# Designing a minibinder against a UspA domain

The target is a UspA domain-containing protein from the Closterium peracerosum-strigosum-littorale complex: MARTILIAVDSSESSYNAVRWVATFLLRTGDRIVILHVQPQPDLVQGVVAKDLPLDPEAIESIRTHISKLSRVTLQKCQDICQSFKFAAETKAEIGDPRTVICEEAAHLNADLLVMGSRGLGTLTRQLLGSVSSYCVHNAPVPVLVVRPVGAK

The starting binder has 71 residues: MRRIRRRREDEEFEIIEMNEPDGRPHFTWRSPDGTVVELFFPPGESPDDVILFISELLPQLFLFLELLRRQ

Predicted structure:
Amino acid sequence: MARTILIAVDSSESSYNAVRWVATFLLRTGDRIVILHVQPQPDLVQGVVAKDLPLDPEAIESIRTHISKLSRVTLQKCQDICQSFKFAAETKAEIGDPRTVICEEAAHLNADLLVMGSRGLGTLTRQLLGSVSSYCVHNAPVPVLVVRPVGAK
Amino acid sequence: MRRIRRRREDEEFEIIEMNEPDGRPHFTWRSPDGTVVELFFPPGESPDDVILFISELLPQLFLFLELLRRQ
């Protein structure tokens, strides 16, 4: 049976490093590789009280378009990384809370492994998992591989 | 917490930590490029199933773990 490897990514170097790491050491010919990016819902659209900060439809659409472009760029970059190691990867974009969506997708795909970077931008401490990776470690129904950055400064 | 280090100076992998916090097997190691990687299992996985998963996922790591177990 082919293995299904789910790689959850954002636009951080931590995510790109995780993709490079698995392509270098873990992925094999025949693996089903799925790269998932979860777009958070725009807080500006949902949490803003229109009376005090009116957002016209053009502004809302501009925000959505920008978020969609970031997801596409991120997924393409990760797919290109896999391709440079001769692996064809599927990409998938979802919208929602990354913590729950990633865990749900791992179950839906019946993934054999969920791969994540340890954290988005901002921290290099060894004990620190980001909120998304910490949630997935505790809640995913499959093994979770967390790739930390090399300790270079 | 248990920390195990490969004894040979030219080793490709270094096991940093093996433990079972909250009943969840947890393995931490350093790959040859210096990257630290952690593997977390759901709670209740048997040791035999964990070893089998690792042997299929990373055969190089499994061989290293077997060498440590024999010592």
């Amino acid at each position: 049976m082919a293995r299904t490897i789910l790689i959850a990514v954002d636009s951080s170097e931590s995510s790109y490093n995780a993709v490079r790491w698995v392509a270098t050491f873990l992925l094999r010919t025949g693996d089903r590789i799925v790269i998932l990016h979860v777009q958070p819902q725009p807080d500006l659209v949902q949490g803003v009280v229109a009376k005090d900060l009116p957002l016209d439809p053009e502004a809302i659409e501009s925000i959505r378009t920008h978020i969609s472009k970031l997801s596409r760029v991120t997924l393409q970059k990760c797919q290109d990384i896999c391709q440079s190691f001769k692996f064809a990867a599927e990409t998938k974009a979802e919208i929602g809370d990354p913590r729950t969506v990633i865990c749900e997708e791992a179950a839906h795909l019946n993934a054999d492994l969920l791969v994540m970077g340890s954290r988005g931008l901002g921290t290099l401490t060894r004990q620190l998992l980001g909120s998304v990776s910490s949630y997935c470690v505790h809640n995913a129904p499959v093994p979770v591989l967390v790739v930390r950055p090399v300790g270079a400064k | 917490m248990r920390r195990i280090r490969r004894r040979r100076e030219d080793e490709e992998f270094e096991i940093i930590e093996m433990n079972e916090p909250d009943g969840r097997p947890h393995f931490t190691w350093r790959s040859p490029d210096g990257t630290v990687v952690e593997l977390f299992f759901p709670p209740g996985e048997s040791p035999d199933d964990v070893i089998l998963f690792i042997s299929e996922l990373l055969p190089q790591l499994f061989l290293f773990l077997e060498l440590l177990r024999r010592q």

The binder's third strand pairs with the target strand running from Val144 to Val147. Around it lie the target's helical residues Trp21, Phe25, Leu26, Val137 and His138, and its loop arginines Arg3, Arg28 and Arg148. All structures and binding effects here are model predictions, not experimental findings.

Every change is made in the binder. Each mutant is built from and compared with the reference, the best design so far.

## The paired strand and its surroundings

Binder Leu39, in the third strand, rests against target Leu145, while the backbone of helical Glu56 hydrogen-bonds to target Arg3 and Arg28. Is predicted binding lower or higher after changing Leu39 to Tyr and Glu56 to Leu?

Result: Much lower. The model finds no reliable placement for the binder. Tyrosine may crowd the paired strands, but either change could be responsible.

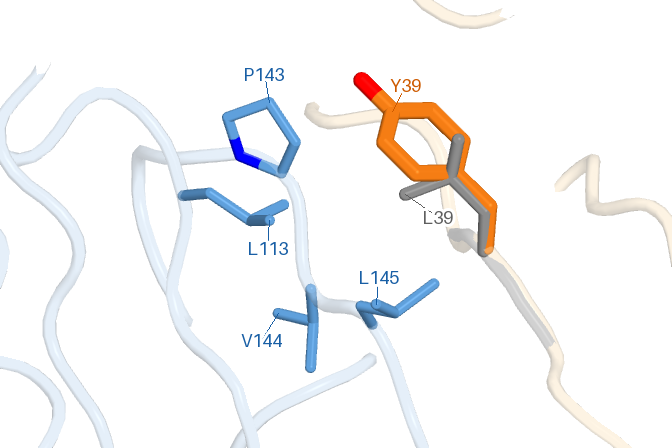
Leu39 to Tyr near target Leu113 and Leu145, with the old side chain gray, the new one orange and target residues blue. Dashes in these pictures mark polar contacts in a single prediction; the text goes by what most predictions agree on, which may be fewer bonds.

Binder Pro32, in a loop, touches target Phe25. What does changing Pro32 to Ala and Leu39 to Gly do to the predicted strength of the complex?

Result: It weakens it. Ala32 loses steady contact, Gly39 only grazes target Val144 and Leu145, and binder Ser31 loses its hydrogen bond to target Trp21. Both changes remove nonpolar surface, probably loosening the fit.

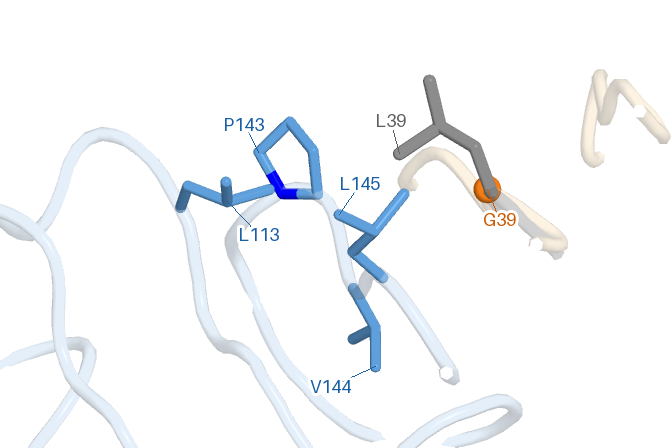
Leu39 to Gly near target Val144 and Leu145.

In the third strand, binder Thr35 touches target Trp21, and Val37 touches Trp21 and Leu145. How does a mutant changing Thr35 to Ser and Val37 to Ile compare?

Result: It is predicted to bind much as the reference does. Ser35 only brushes the target, while Ile37 also reaches target Val147. Small gains and losses may cancel, and the reference stays.

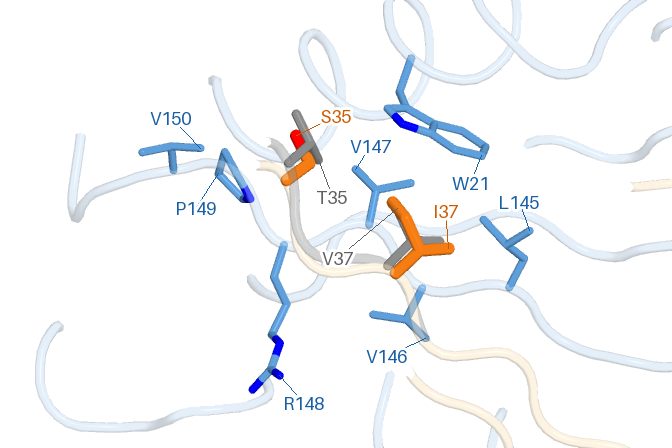
Val37 to Ile and Thr35 to Ser near target Trp21, Leu145 and Val147.

## The binder's helix, strands and loops

Binder Val36 lies against target Arg148, sharing a backbone hydrogen bond, and helical Leu57 touches target Leu26 and Leu113. Would changing Val36 to Ile and Leu57 to Asn outcompete the reference?

Result: Plausibly yes, as predicted binding improves. Ile36 keeps valine's contacts, while Asn57 trades nonpolar packing for a hydrogen bond to target Arg3. An amide plausibly suits that polar neighbor, though neither change is tested alone. This mutant becomes the reference.

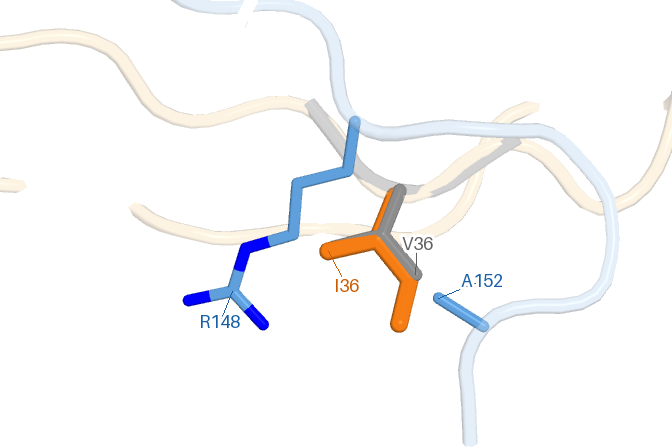
Val36 to Ile near target Arg148 and Ala152.

Binder Asp33, in a loop, touches target Phe25. Glu38, in the third strand, pairs its backbone with target Val146 and forms a salt bridge with Arg148. Does changing Asp33 to Ile and Glu38 to Asp give a stronger binder?

Result: No, an equivalent one by prediction. All these contacts persist, so the shorter acid apparently still reaches the arginine. The reference stays.

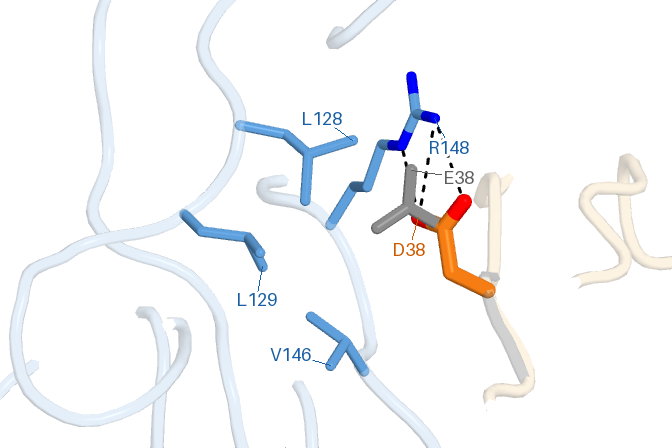
Glu38 to Asp near target Val146 and Arg148.

Binder Ser31, in the second strand, touches and hydrogen-bonds to target Trp21; Leu39 still meets target Leu145. Is predicted binding lower or higher after changing Ser31 to Ile and Leu39 to Phe?

Result: Much lower, with no dependable binding arrangement. Isoleucine lacks serine's hydroxyl and phenylalanine adds bulk, and either could spoil the fit.

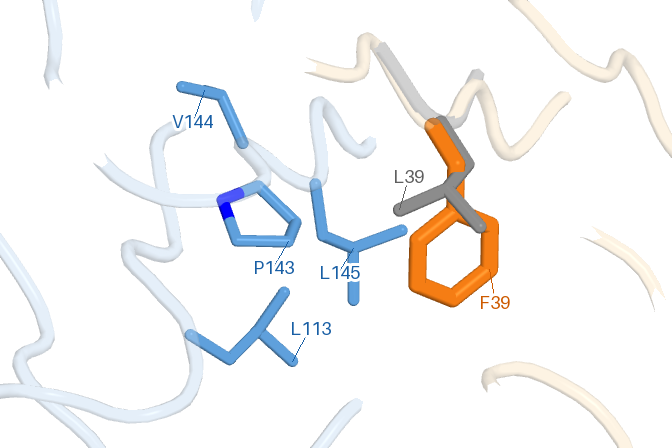
Leu39 to Phe near target Leu113 and Leu145.

Binder Leu58, just past the helix, grazes target Leu26, while Glu38 holds its salt bridge to target Arg148. What does changing Glu38 to Asp and Leu58 to Ile do to the modelled complex?

Result: It strengthens it. Asp38 keeps the same bonds, Ile58 lightly touches target Leu26 and Leu113, and binder Asn57 adds a backbone hydrogen bond to target Arg3. Since Asp38 appeared neutral earlier, Ile58 may help seat the helix end, though the pair could act together. Both changes enter the reference.

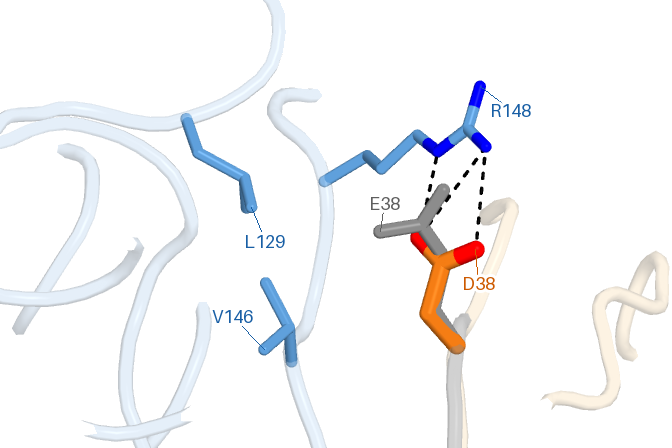
Glu38 to Asp near target Leu129, Val146 and Arg148.

Binder Ser31 hydrogen-bonds to target Trp21, and the Glu56 backbone to target Arg28. How does a mutant changing Ser31 to Met and Glu56 to Ser compare?

Result: It is predicted to bind more weakly. Ser56 retains the backbone bond. Met31 touches target Trp21 and Phe25 but loses the hydrogen bond, suggesting that extra packing cannot replace a small polar side chain here.

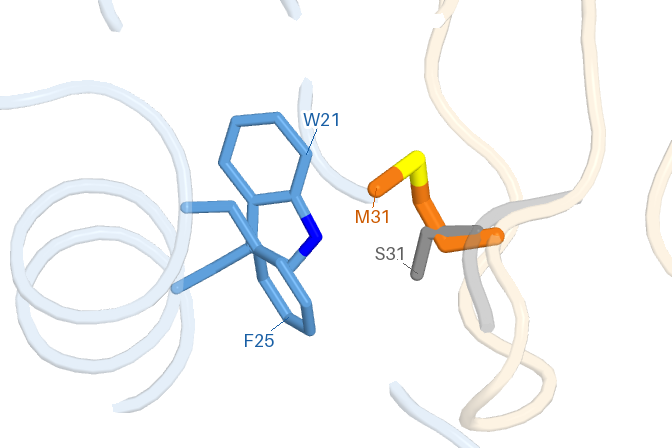
Ser31 to Met near target Trp21 and Phe25.

## Side chains along the binder's sheet

Binder Ile16, in the first strand, makes no lasting target contact; Val37 meets target Trp21 and Leu145. Would changing Ile16 to Val and Val37 to Ile outcompete the reference?

Result: Plausibly not; the predictions are evenly matched. Val16 remains out of contact. Ile37 again reaches target Val147, but binder Trp29 loses target Leu145, perhaps offsetting any gain.

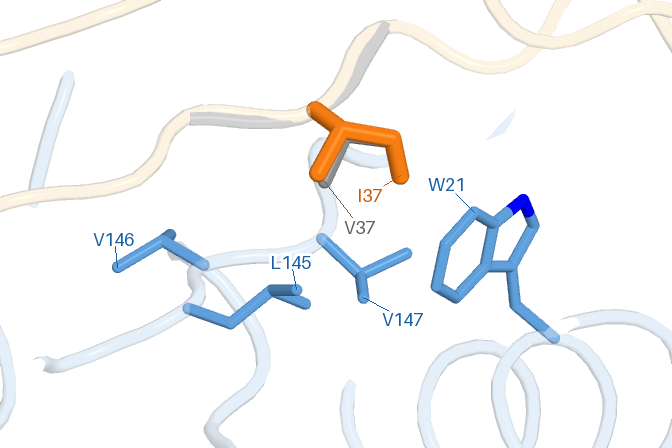
Val37 to Ile near target Trp21, Leu145 and Val147.

Binder Val37 and Leu39 both touch target Leu145. Does changing Val37 to Tyr and Leu39 to Val give a stronger binder?

Result: No, a much weaker one by prediction. Tyr37 hydrogen-bonds to target Trp21, but binder Ser31 loses its hold on that ring, and Val39 hardly reaches Leu145. Tyrosine may displace its neighbor while valine leaves a gap.

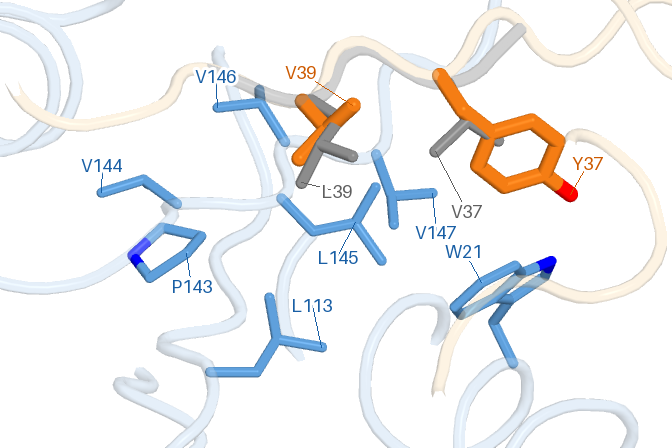
Val37 to Tyr and Leu39 to Val near target Trp21 and Leu145.

Binder Phe40 touches target Val137 and Val146 and pairs its backbone with Val144; the Glu56 backbone bonds to target Arg28. Is predicted binding lower or higher after changing Phe40 to Ile and Glu56 to Arg?

Result: Neither; it is essentially the same. Ile40 loses Val146, but both backbone bonds survive. That may explain why even a charge reversal at position 56 is tolerated.

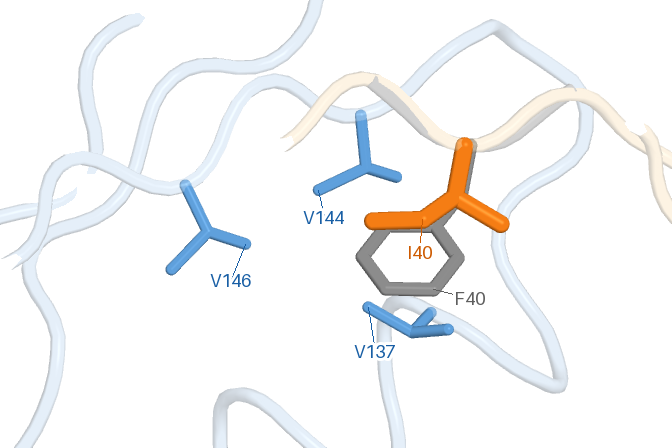
Phe40 to Ile near target Val137, Val144 and Val146.

Binder Arg24, in the second strand, lies against target His138, and Asp33 against target Phe25. What does changing Arg24 to Tyr and Asp33 to Met do to the modelled complex?

Result: It weakens it. Tyr24 keeps the contact and adds a hydrogen bond to the His138 backbone, while Met33 only skims Phe25. These contacts do not clearly explain the loss.

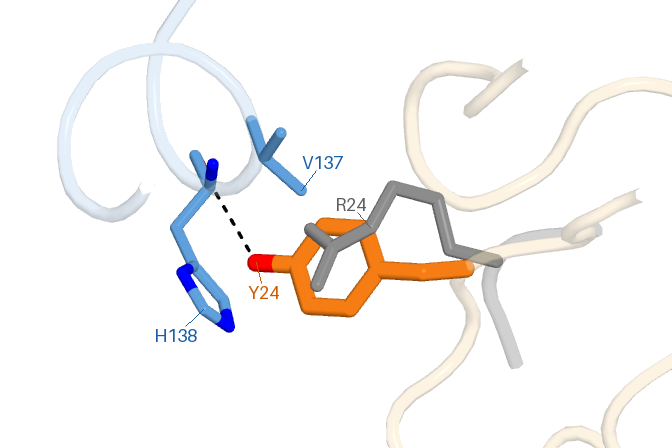
Arg24 to Tyr near target Val137 and His138.

Binder Asp38 bridges to target Arg148, next to Leu39 on target Leu145. How does a mutant changing Asp38 to Glu and Leu39 to Gln compare?

Result: It is predicted to bind far more weakly. Glu38 keeps the salt bridge, and Gln39 touches Leu145 and hydrogen-bonds to the target's Val144 backbone. Glutamate served in earlier references, so the likelier cost is a polar amide in nonpolar surroundings.

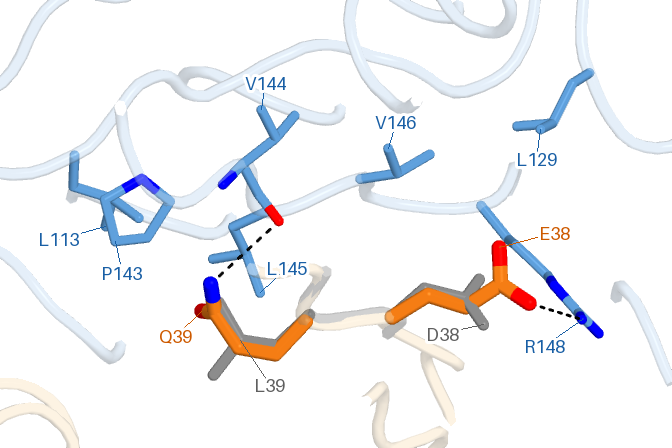
Asp38 to Glu and Leu39 to Gln near target Val144, Leu145 and Arg148.

Binder Val37 sits against target Trp21 and Leu145, and Leu39 against Leu145. Would changing Val37 to Met and Leu39 to Phe outcompete the reference?

Result: No, it is predicted to lose by a wide margin. Met37 keeps valine's partners, and Phe39 also reaches target Leu113. Every replacement of Leu39 has accompanied a loss, suggesting that leucine's shape matters as well as its hydrophobicity.

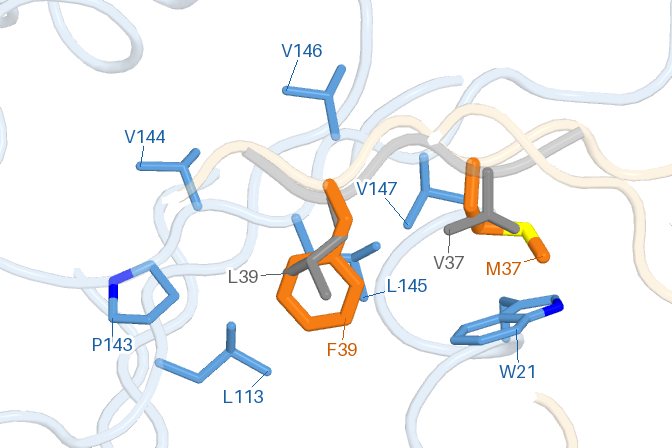
Val37 to Met and Leu39 to Phe near target Trp21, Leu113 and Leu145.

## The target's arginines and nonpolar patches

Binder Asn57 hydrogen-bonds to target Arg3, while Val37 meets target Trp21 and Leu145. Does changing Val37 to Leu and Asn57 to Val give a stronger binder?

Result: No, a weaker one by prediction. Leu37 adds target Val147, as the tolerated isoleucine did. Val57 gives up Arg3 and merely brushes target Leu26, making the lost hydrogen bonding the likelier cause.

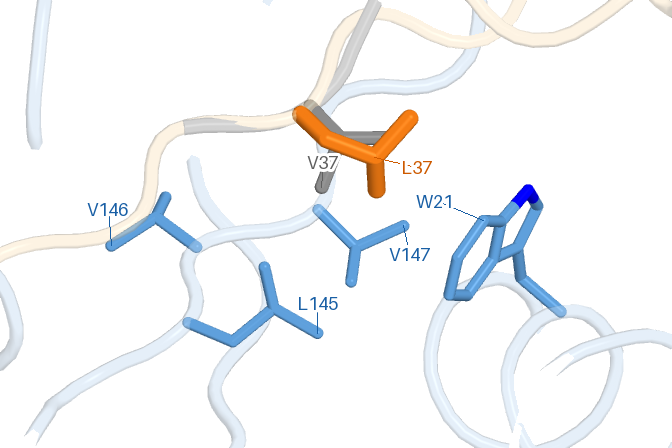
Val37 to Leu near target Trp21, Leu145 and Val147.

Binder Phe53, in the helix, rests on target Leu113 and Pro143, and Arg24 on target His138. Is predicted binding lower or higher after changing Arg24 to Ser and Phe53 to Met?

Result: Much lower. Ser24 loses steady contact, and Met53 moves to target Arg3 and Asp112. Binder Glu56 and Asn57 lose their backbone bonds to the target's arginines. The aromatic ring may anchor the helix, although Ser24 could share the blame.

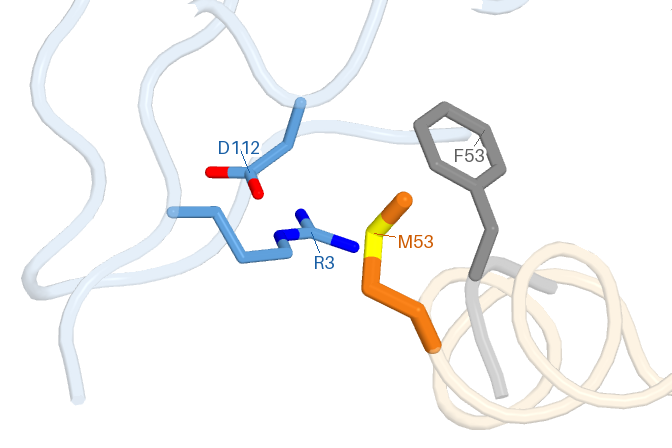
Phe53 to Met near target Arg3 and Asp112, with the old binder laid onto the new pose.

Binder Phe40 covers target Val137 and Val146, and Val37 meets target Trp21 and Leu145. What does changing Val37 to Leu and Phe40 to Tyr do to the modelled complex?

Result: Nothing notable. Tyr40 keeps phenylalanine's contacts, and Leu37 again adds target Val147. Both positions seem to accept similar side chains, and the reference stays.

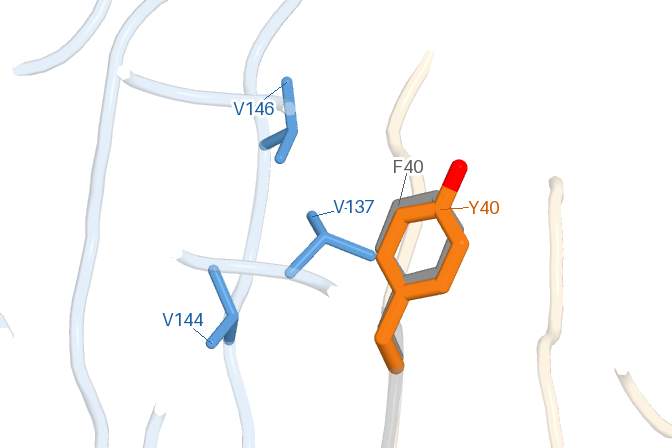
Phe40 to Tyr near target Val137, Val144 and Val146.

Binder Arg24 touches target His138, while Asp38 bonds to target Val146 and Arg148. How does a mutant changing Arg24 to Met and Asp38 to Pro compare?

Result: It is predicted to bind far more weakly. Met24 touches target Val137 and His138. Pro38 keeps a backbone bond to Val146 but loses the salt bridge and, lacking an amide hydrogen, probably pairs poorly. Losing Arg24 may also contribute.

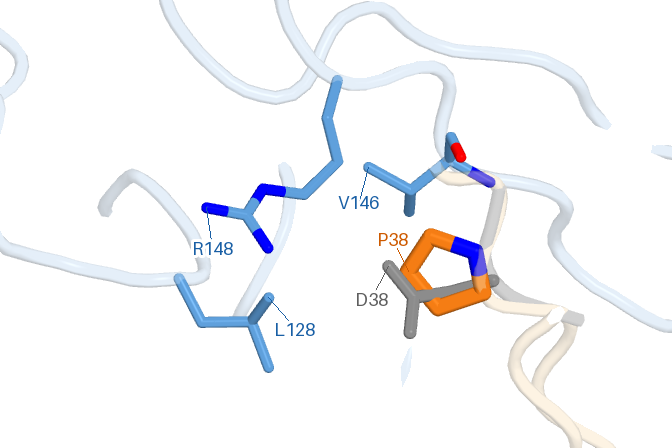
Asp38 to Pro near target Val146 and Arg148.

## What this target wants

The best design carries Val36 to Ile, Glu38 to Asp, Leu57 to Asn and Leu58 to Ile. It is predicted to bind far better than the start, with a confidently modelled interface.

Its sequence is: MRRIRRRREDEEFEIIEMNEPDGRPHFTWRSPDGTIVDLFFPPGESPDDVILFISENIPQLFLFLELLRRQ

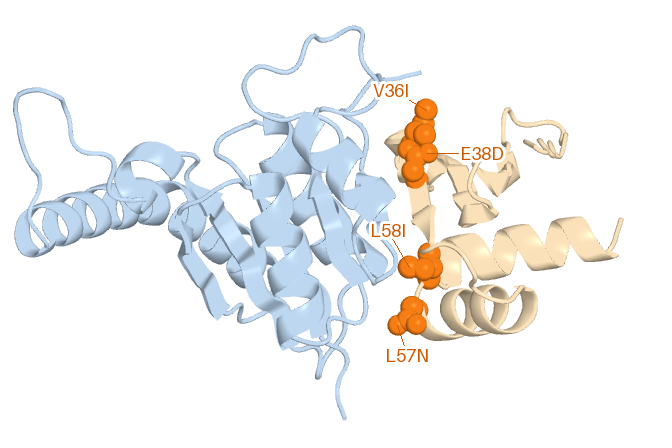
The final complex, with the target pale blue, the binder pale orange and side chains that differ from the start as orange spheres.

The predictions favor a binder strand whose positions 36, 38 and 40 pair with the backbone of target Arg148, Val146 and Val144. They favor leucine at 39 against target Leu145, an acid at 38 facing Arg148, and a modest aliphatic residue at 37. Binder position 40 accepts Phe, Tyr or Ile, and position 56, which bonds through its backbone, tolerates either charge.

Around that strand, they favor Ser31 hydrogen-bonding to target Trp21, Arg24 against His138, Phe53 on Leu113 and Pro143, and Asn57 bonding to Arg3, with isoleucines at binder positions 36 and 58. Because changes came in pairs, these individual preferences remain inferences.

The predictions disfavor aromatic, polar or smaller residues at binder position 39, proline in the paired strand, and nonpolar replacements for Ser31 or Asn57. Added contacts often accompany weaker predicted binding, so they alone do not justify a change.